Client: What is the target, and where does the binder sit?

Consultant: It is a DUF3299 domain-containing protein from Betaproteobacteria. The site combines hydrophobic loops and a helical patch with charged edges, and the binder lays two helices across it. Every structure and binding verdict here comes from computation, not experiment.

Client: Here is the target sequence: MPLPIAICLVLAALLSPPPHAEAQSREGKRTDYRVGERLPEDAKGSQGYRQIGWDDLVPKGWEPMAAFKGLDLSRLQDSDPKAQEALENARRLWDQAPAEKAMNGQKVRIAGFVVPLERRGEQVTEFLLVPYFGACIHVPPPPANQIIHVVAEKPVGNMRTMDAMWVSGTLGLDRTDTGMGVAGYRMRGEAFEPYTRPRS

And the starting 75-residue minibinder: QDEKMQRAIFRLSKKLARERFGKWKKLQQKQIEKIAEEDGDEKAIEEIKEDMQEMREMFEEFIAELDEDEAEAAQ

Modelled complex:
């Protein structure tokens, strides 16, 4: 029995991306990705910024799957109140996910997908950075320590939802409830560049 | 195992995904209203509307994949 594509997309949020069809649109980078896909990490640093991954933002000892401890979700029907309670409990716990205090003030470079929040004309002044494609519709949303609220020093042009970007800047621990999830980090965004898939 | 739990989370989350997409759409609409009030930049508004349409298509494909997964699991 083959794994369903949708389940693979959830798992692919934690794994290497699958191959993508060559018929990519000329408008953007986001047609290369599927829901749940994460960006492979690259060990390159850049211009005084330490390159980090999303795991570096998770304090030791905090376990995201603790939200489901003691519950066999495979036995619950879609309408079961226990299932809905479990998902809402996970959302609440993940919204409260602690930040890694050691990251405060660090100059970092990280790749993620963008969700524009504020614009000045055609340019974006604030956006969320998230670890996998489709996080704006995935439920639960990423834990708070996996969402960065980026405030751009200079407005960013040509940004569309779910574009893949390298973002360099200075991290802080300010939390923001954005309606799309709680961002456990705020970054002063100092440099931005498109993410390009590494050759596999 | 982890695959069974992830399938269950995925299946159980479909209803909530609709609510979350609705919240995202509201944020885009607020951006459109803000731009309309400030300078009425029609190109910026049309870019947001195009982005919303493309994200709607992605959302519908995702939901359709969840429906296929449910049909297969029921067999």
């Amino acid at each position: 029995m083959p794994l369903p594509i949708a389940i693979c997309l959830v798992l692919a949020a934690l794994l290497s991306p699958p191959p993508h069809a060559e018929a990519q649109s000329r408008e953007g980078k986001r047609t290369d990705y599927r829901v749940g896909e994460r960006l492979p990490e690259d060990a390159k640093g850049s211009q005084g910024y330490r390159q980090i991954g999303w795991d570096d933002l998770v304090p030791k000892g905090w376990e995201p799957m603790a939200a489901f401890k003691g519950l066999d979700l495979s036995r619950l029907q879609d309408s079961d109140p226990k299932a809905q309670e479990a998902l809402e409990n996970a959302r609440r716990l993940w919204d409260q996910a602690p930040a890694e205090k050691a990251m405060n003030g660090q100059k970092v470079r990280i790749a993620g997908f963008v969700v524009p929040l504020e614009r000045r004309g055609e340019q974006v002044t604030e956006f969320l950075l998230v670890p996998y494609f489709g996080a704006c519709i995935h439920v639960p949303p990423p834990p708070a320590n996996q969402i960065i609220h980026v405030v751009a020093e200079k407005p960013v042009g040509n940004m569309r939802t779910m574009d893949a970007m390298w973002v360099s800047g200075t991290l802080g621990l300010d939390r923001t409830d954005t309606g799309m999830g709680v961002a456990g980090y705020r970054m002063r965004g100092e440099a931005f560049e498109p993410y390009t898939r590494p050759r596999s | 195992q982890d695959e069974k739990m992830q399938r269950a989370i995925f299946r159980l989350s479909k209803k909530l995904a609709r609510e979350r997409f609705g919240k995202w759409k509201k944020l885009q609409q607020k951006q459109i209203e803000k731009i309309a009030e400030e300078d009425g930049d029609e190109k910026a508004i049309e870019e947001i509307k195009e982005d919303m349409q493309e994200m709607r298509e992605m959302f519908e494909e995702f939901i359709a994949e969840l429906d296929e997964d449910e049909a297969e699991a029921a067999q």

The first mutant has K34→R and E54→D. Binder K34 forms a salt bridge with target E118, and binder E54 with target R30 and R160. What is the expected outcome?

Consultant: Likely comparable to the start, which remains the best design so far. The binder shifts, but these bridges survive, probably because both changes conserve charge.

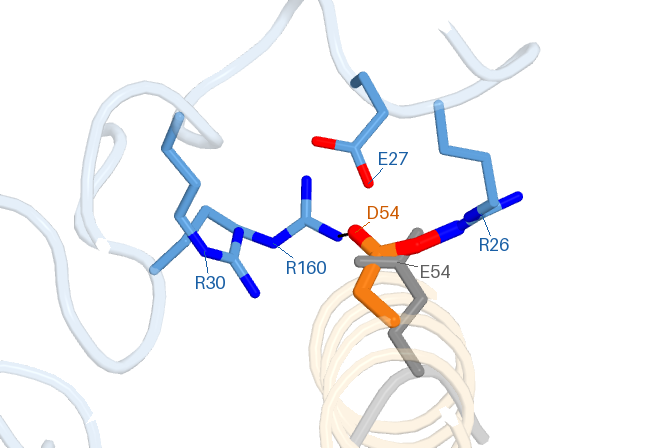
Binder E54→D near target R30 and R160, with the old side chain gray, the new one orange and target residues blue. Each close-up shows one of several predicted models, with close polar atoms joined by dashes; a bond that most other predictions lack is treated as absent in the text.

Client: Binder E72, on helix 2, has no steady target contact. What is the predicted effect of E72→L?

Consultant: Neutral. Leucine finds no lasting partner either, which presumably explains it. The change is not kept.

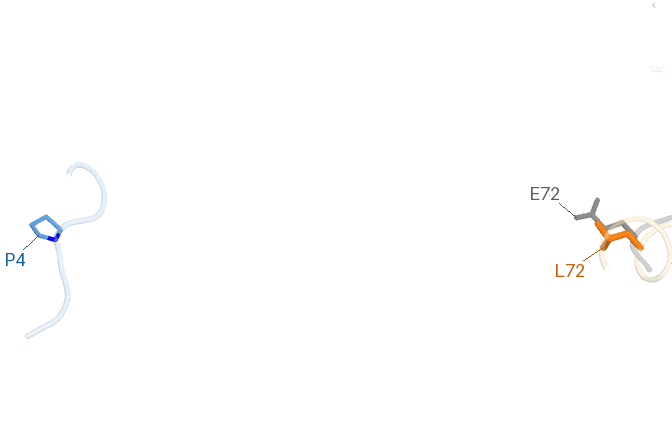
Binder E72→L, shown with target P4.

Client: Binder I9, on helix 1, rests against target F68 and L73. If I9→V were the only difference, would binding stay the same?

Consultant: Yes, it is predicted to stay about the same, so I9 remains. The binder shifts and valine only grazes target V10, suggesting that the original packing is dispensable here.

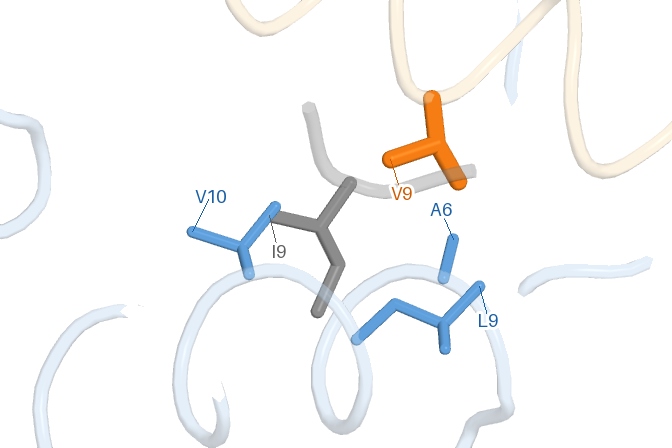
Binder I9→V near target A6, L9 and V10, with the old binder laid onto the new pose.

Client: Binder A44, on helix 2, sits against target G121 and E122. Does A44→R strengthen, weaken or preserve binding?

Consultant: Weakens it, by this prediction, so alanine stays. Arginine touches target E122 and hydrogen-bonds to N158, but binder I48 leaves target R119. The long side chain may disturb a close fit.

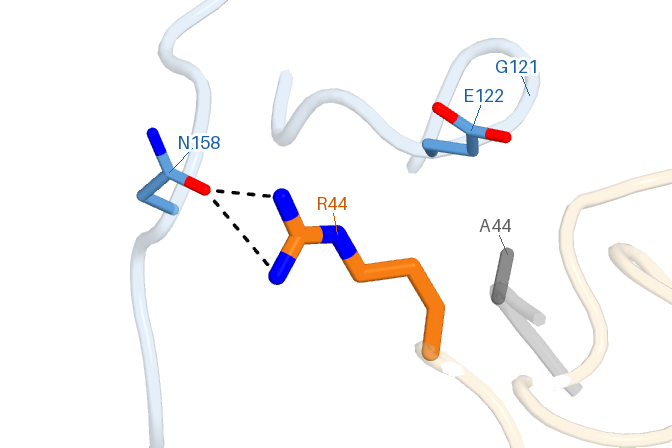
Binder A44→R beside target G121, E122 and N158.

Client: Binder R11 hydrogen-bonds to the target's L76 backbone and pairs with its D78, while binder E72 is free. Does R11→I with E72→L hurt?

Consultant: Yes, it hurts predicted binding, and neither is kept. Isoleucine touches target D78 but can make neither polar link, and the binder shifts. Since E72→L alone is neutral, R11→I is the likely cause.

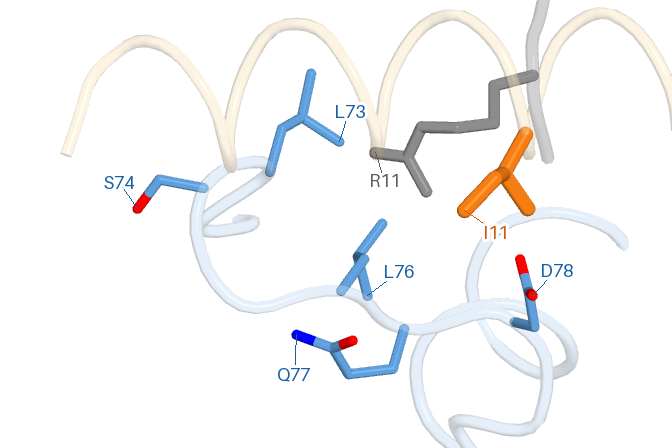
Binder R11→I near target L73, L76 and D78.

Client: What is expected from K34→R alone, at the helix 1 lysine that pairs with target E118?

Consultant: Binding is likely comparable to the best design so far, and lysine stays. Arginine makes the same salt bridge, so either positive side chain seems to serve.

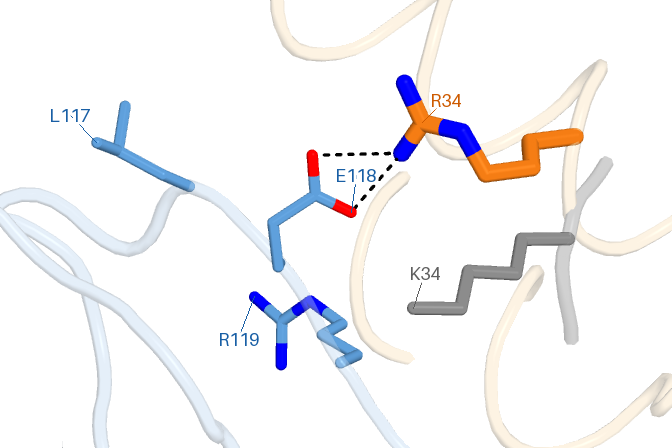
Binder K34→R beside target L117, E118 and R119.

Client: What does A44→E do, replacing the alanine against target G121 and E122?

Consultant: Negative, in the prediction, so it is dropped. Glutamate hydrogen-bonds to the backbone of target E122 but brings like charges together. Since both charges fare worse at this position, size may be the shared problem.

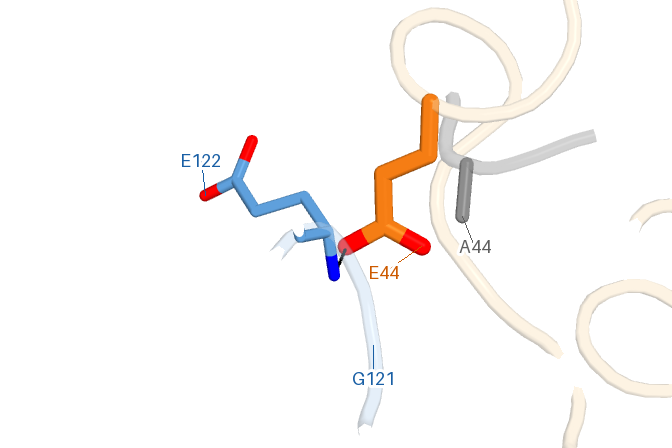
Binder A44→E against target G121 and E122.

Client: Binder F59, on helix 2, leans on target I137. With only F59→Y, would binding stay the same?

Consultant: Yes, it is expected to, and F59 stays. The binder shifts, yet tyrosine still meets target I137, so the aromatic ring probably does the same job.

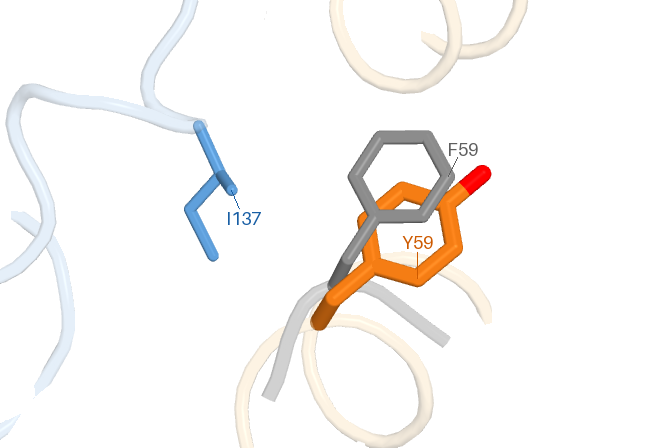
Binder F59→Y beside target I137.

Client: Back at binder I9, against target F68 and L73, what is your best estimate for I9→Y?

Consultant: It weakens predicted binding and is set aside. Tyrosine leaves that patch and only brushes target V139 and P140. As valine is tolerated, the larger ring may simply fit poorly.

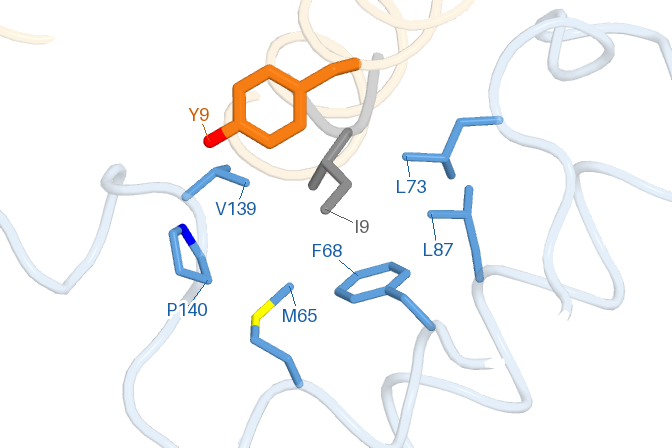
Binder I9→Y with target F68, L73, V139 and P140.

Client: Binder D51, on helix 2, pairs with target R30, touches R160 and hydrogen-bonds to T161. Does D51→L hurt?

Consultant: No, modelled binding is essentially unchanged, and D51 stays. Leucine loses those links and skims the target strand from P116 to R119. The binder shifts, and new contacts, including binder E3 with target R34, may compensate.

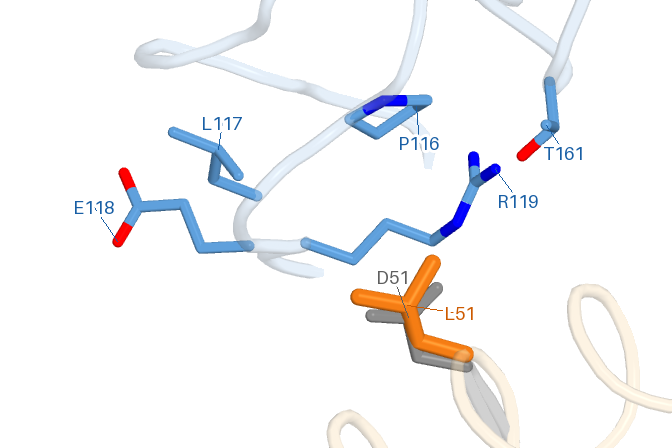
Binder D51→L with target P116 to R119 and T161, the old binder laid onto the new pose.

Client: What is expected from K34→N with D69→F? Binder K34 pairs with target E118, and binder D69, on helix 2, has no stable partner.

Consultant: Binding is likely impaired, so neither is kept. Asparagine loses the salt bridge, phenylalanine meets target L14, and the binder shifts. The lost charge pair is a plausible cause, but the two changes cannot be separated.

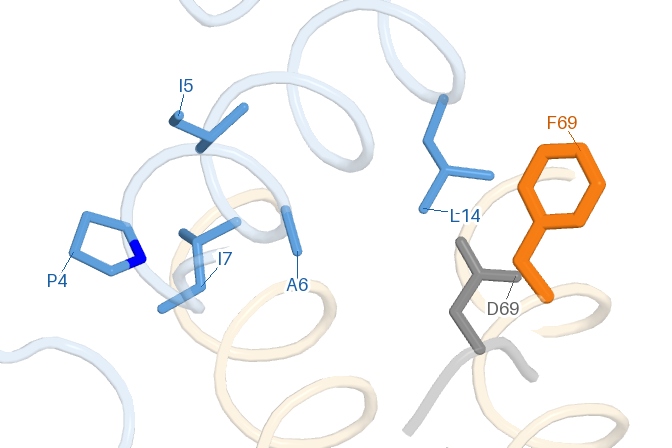
Binder D69→F with target P4 to I7 and L14.

Client: On helix 1, binder S13 touches target V139, and binder A17 grazes target I137 and V139. How do S13→N and A17→S fare together?

Consultant: Neutral, as computed, and neither is kept. They add hydrogen bonds to the backbones of target V139 and I137, respectively. The cost of stripping water from polar groups may offset that gain.

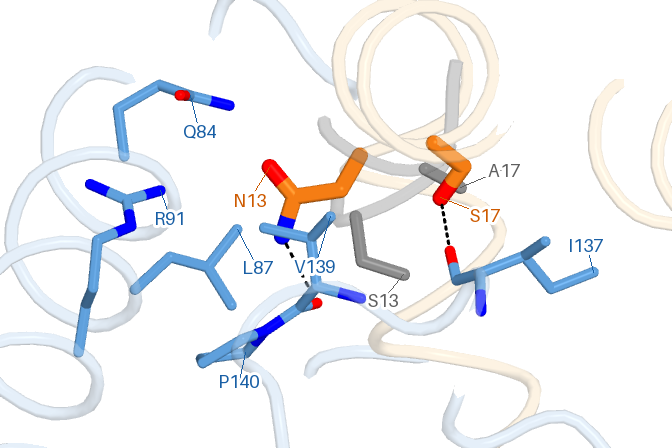
Binder S13→N and A17→S near target L87, I137, V139 and P140.

Client: Binder Q31, on helix 1, hydrogen-bonds to the target backbone at L117 and R119 and touches E118. Would binding stay the same with Q31→K?

Consultant: Yes, by prediction, so Q31 remains. Lysine keeps the bond to target L117, suggesting that the one to R119 is not essential.

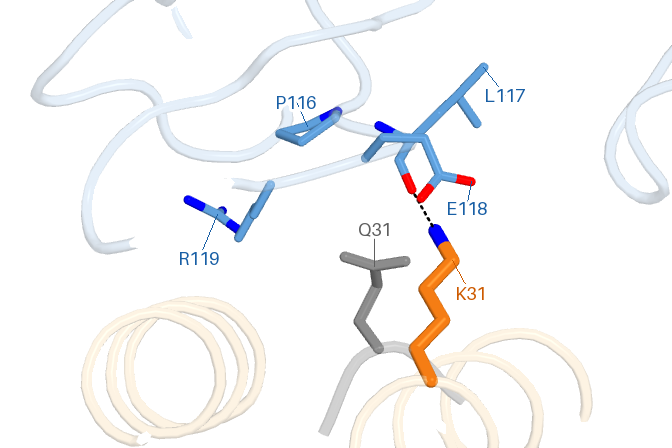
Binder Q31→K beside target P116 to R119.

Client: Binder A8, on helix 1, nestles against target L73 and S74. Does A8→E strengthen, weaken or preserve binding?

Consultant: Preserves it, by this prediction, and A8 stays. Glutamate meets target Q77 instead, and a shift of the binder perhaps makes room for it.

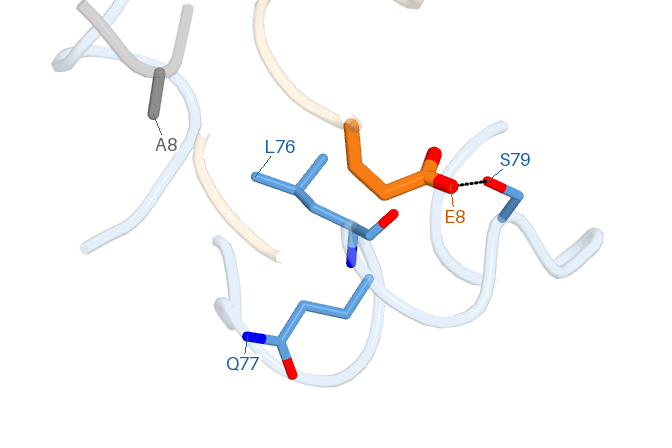
Binder A8→E near target L76, Q77 and S79, with the old binder laid onto the new pose.

Client: Binder E3, on helix 1, has no steady contact, while D51 engages target R30, R160 and T161. Does E3→D with D51→S hurt?

Consultant: Yes, predicted binding suffers, and both are dropped. Serine keeps a hydrogen bond to target T161 but loses the salt bridge, and binder D3 stays free. Yet D51→L loses that bridge without penalty, so its loss alone does not explain this.

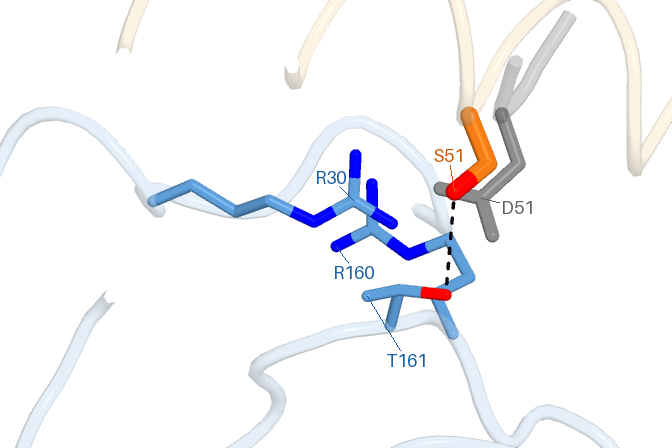
Binder D51→S beside target R30, R160 and T161.

Client: Binder M58, on helix 2, lies against target V35, F133 and I137. What is the expected outcome of M58→E?

Consultant: Binding is likely much improved, and this becomes the best design so far. Glutamate retains only the contact with target F133, but the binder resettles. Its L16 and R20 reach target P140, and its F21 forms a backbone-to-backbone hydrogen bond with target I137. The gain may come from this new seating, since glutamate's own contacts do not explain it.

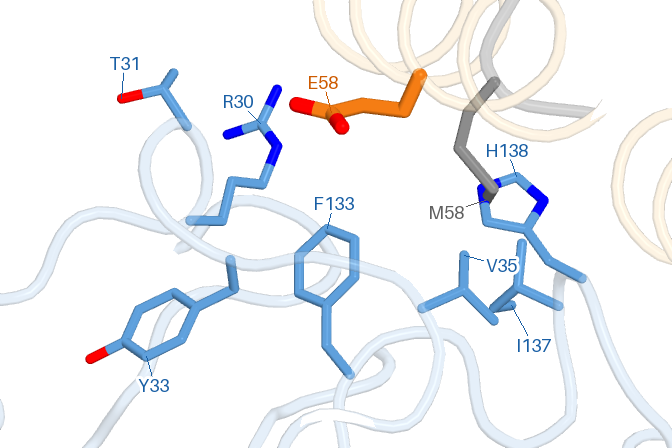
Binder M58→E among target R30, V35, F133, I137 and H138.

Client: In that design, binder A17 grazes target I137 and H138. Binder R20, also on helix 1, bonds to the backbones of target C136 and M180 and lies along H138 to P141. What is the effect of A17→G with R20→Q?

Consultant: Positive, as predicted, so both join M58→E in the best design so far. Glutamine keeps those backbone bonds and touches target I137, while glycine lightly meets the same loop. The binder shifts again, bringing its M5 against target M65 and its A8 against target L73. Smaller side chains may let the helix settle better, though neither change can be credited alone.

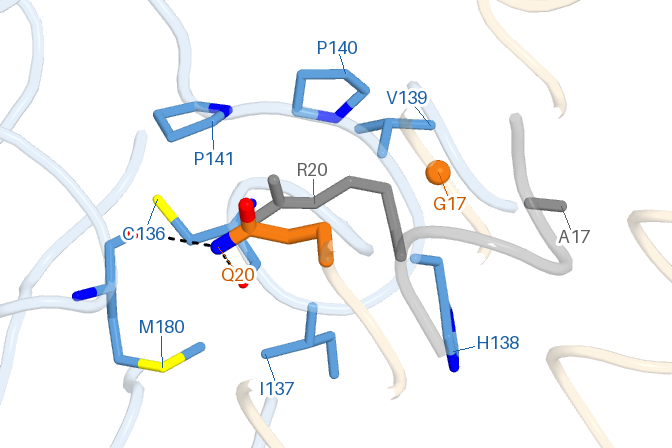
Binder R20→Q and A17→G beside target C136 to P141 and M180.

Client: Binder R11 now bonds to the backbones of target L73 and L76. Binder M55, on helix 2, touches target R30, I137, T161 and M162. Does R11→L with M55→W hurt?

Consultant: Yes, predicted binding falls sharply, and neither is kept. Leucine loses the hydrogen bonds, tryptophan trades target I137 for packing against F133 and H138, and binder I9 leaves target M65 and F68. Losing arginine fits the R11→I result, but tryptophan's bulk may contribute too.

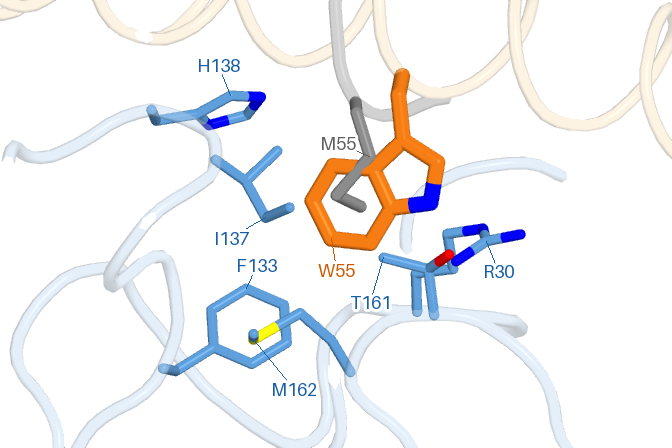
Binder M55→W among target R30, F133, I137, H138, T161 and M162.

Client: Which design is best overall?

Consultant: The one carrying A17→G, R20→Q and M58→E. It is predicted to bind far better than the start, with a confidently modelled interface.

Its sequence is: QDEKMQRAIFRLSKKLGREQFGKWKKLQQKQIEKIAEEDGDEKAIEEIKEDMQEMREEFEEFIAELDEDEAEAAQ

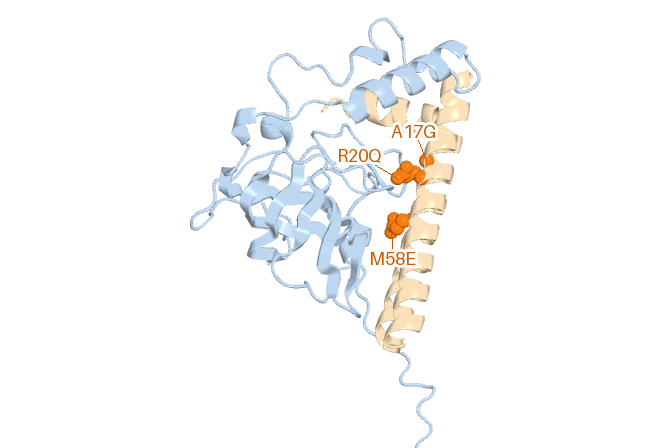
The final complex, with the target pale blue, the binder pale orange and side chains that differ from the start as orange spheres.

Client: So what does this target want from a binder?

Consultant: The predictions favor a close fit around the target loop from C136 to P141. Binder L16, F21, W24, M55, F59 and F62 supply hydrophobic surface there, while Q20 hydrogen-bonds to the target backbone. They favor glycine at binder position 17 together with that glutamine, and glutamate over methionine at 58, although E58 has no steady contact in the final model.

Along helix 1, nonpolar binder M5, A8 and I9 cover the patch around target L73, and position 11 seems to prefer arginine, which can bond to the target backbone. Elsewhere, the predictions favor a small residue at binder position 44 and accept lysine or arginine at 34, opposite target E118. Acidic binder residues at 51 and 54 pair with target R30, though leucine is tolerated at 51.

They argue against long charged side chains at binder position 44, tyrosine at 9 and probably aliphatic residues at 11. Asparagine at 34, serine at 51 and tryptophan at 55 are suspect, but each appears only alongside another change.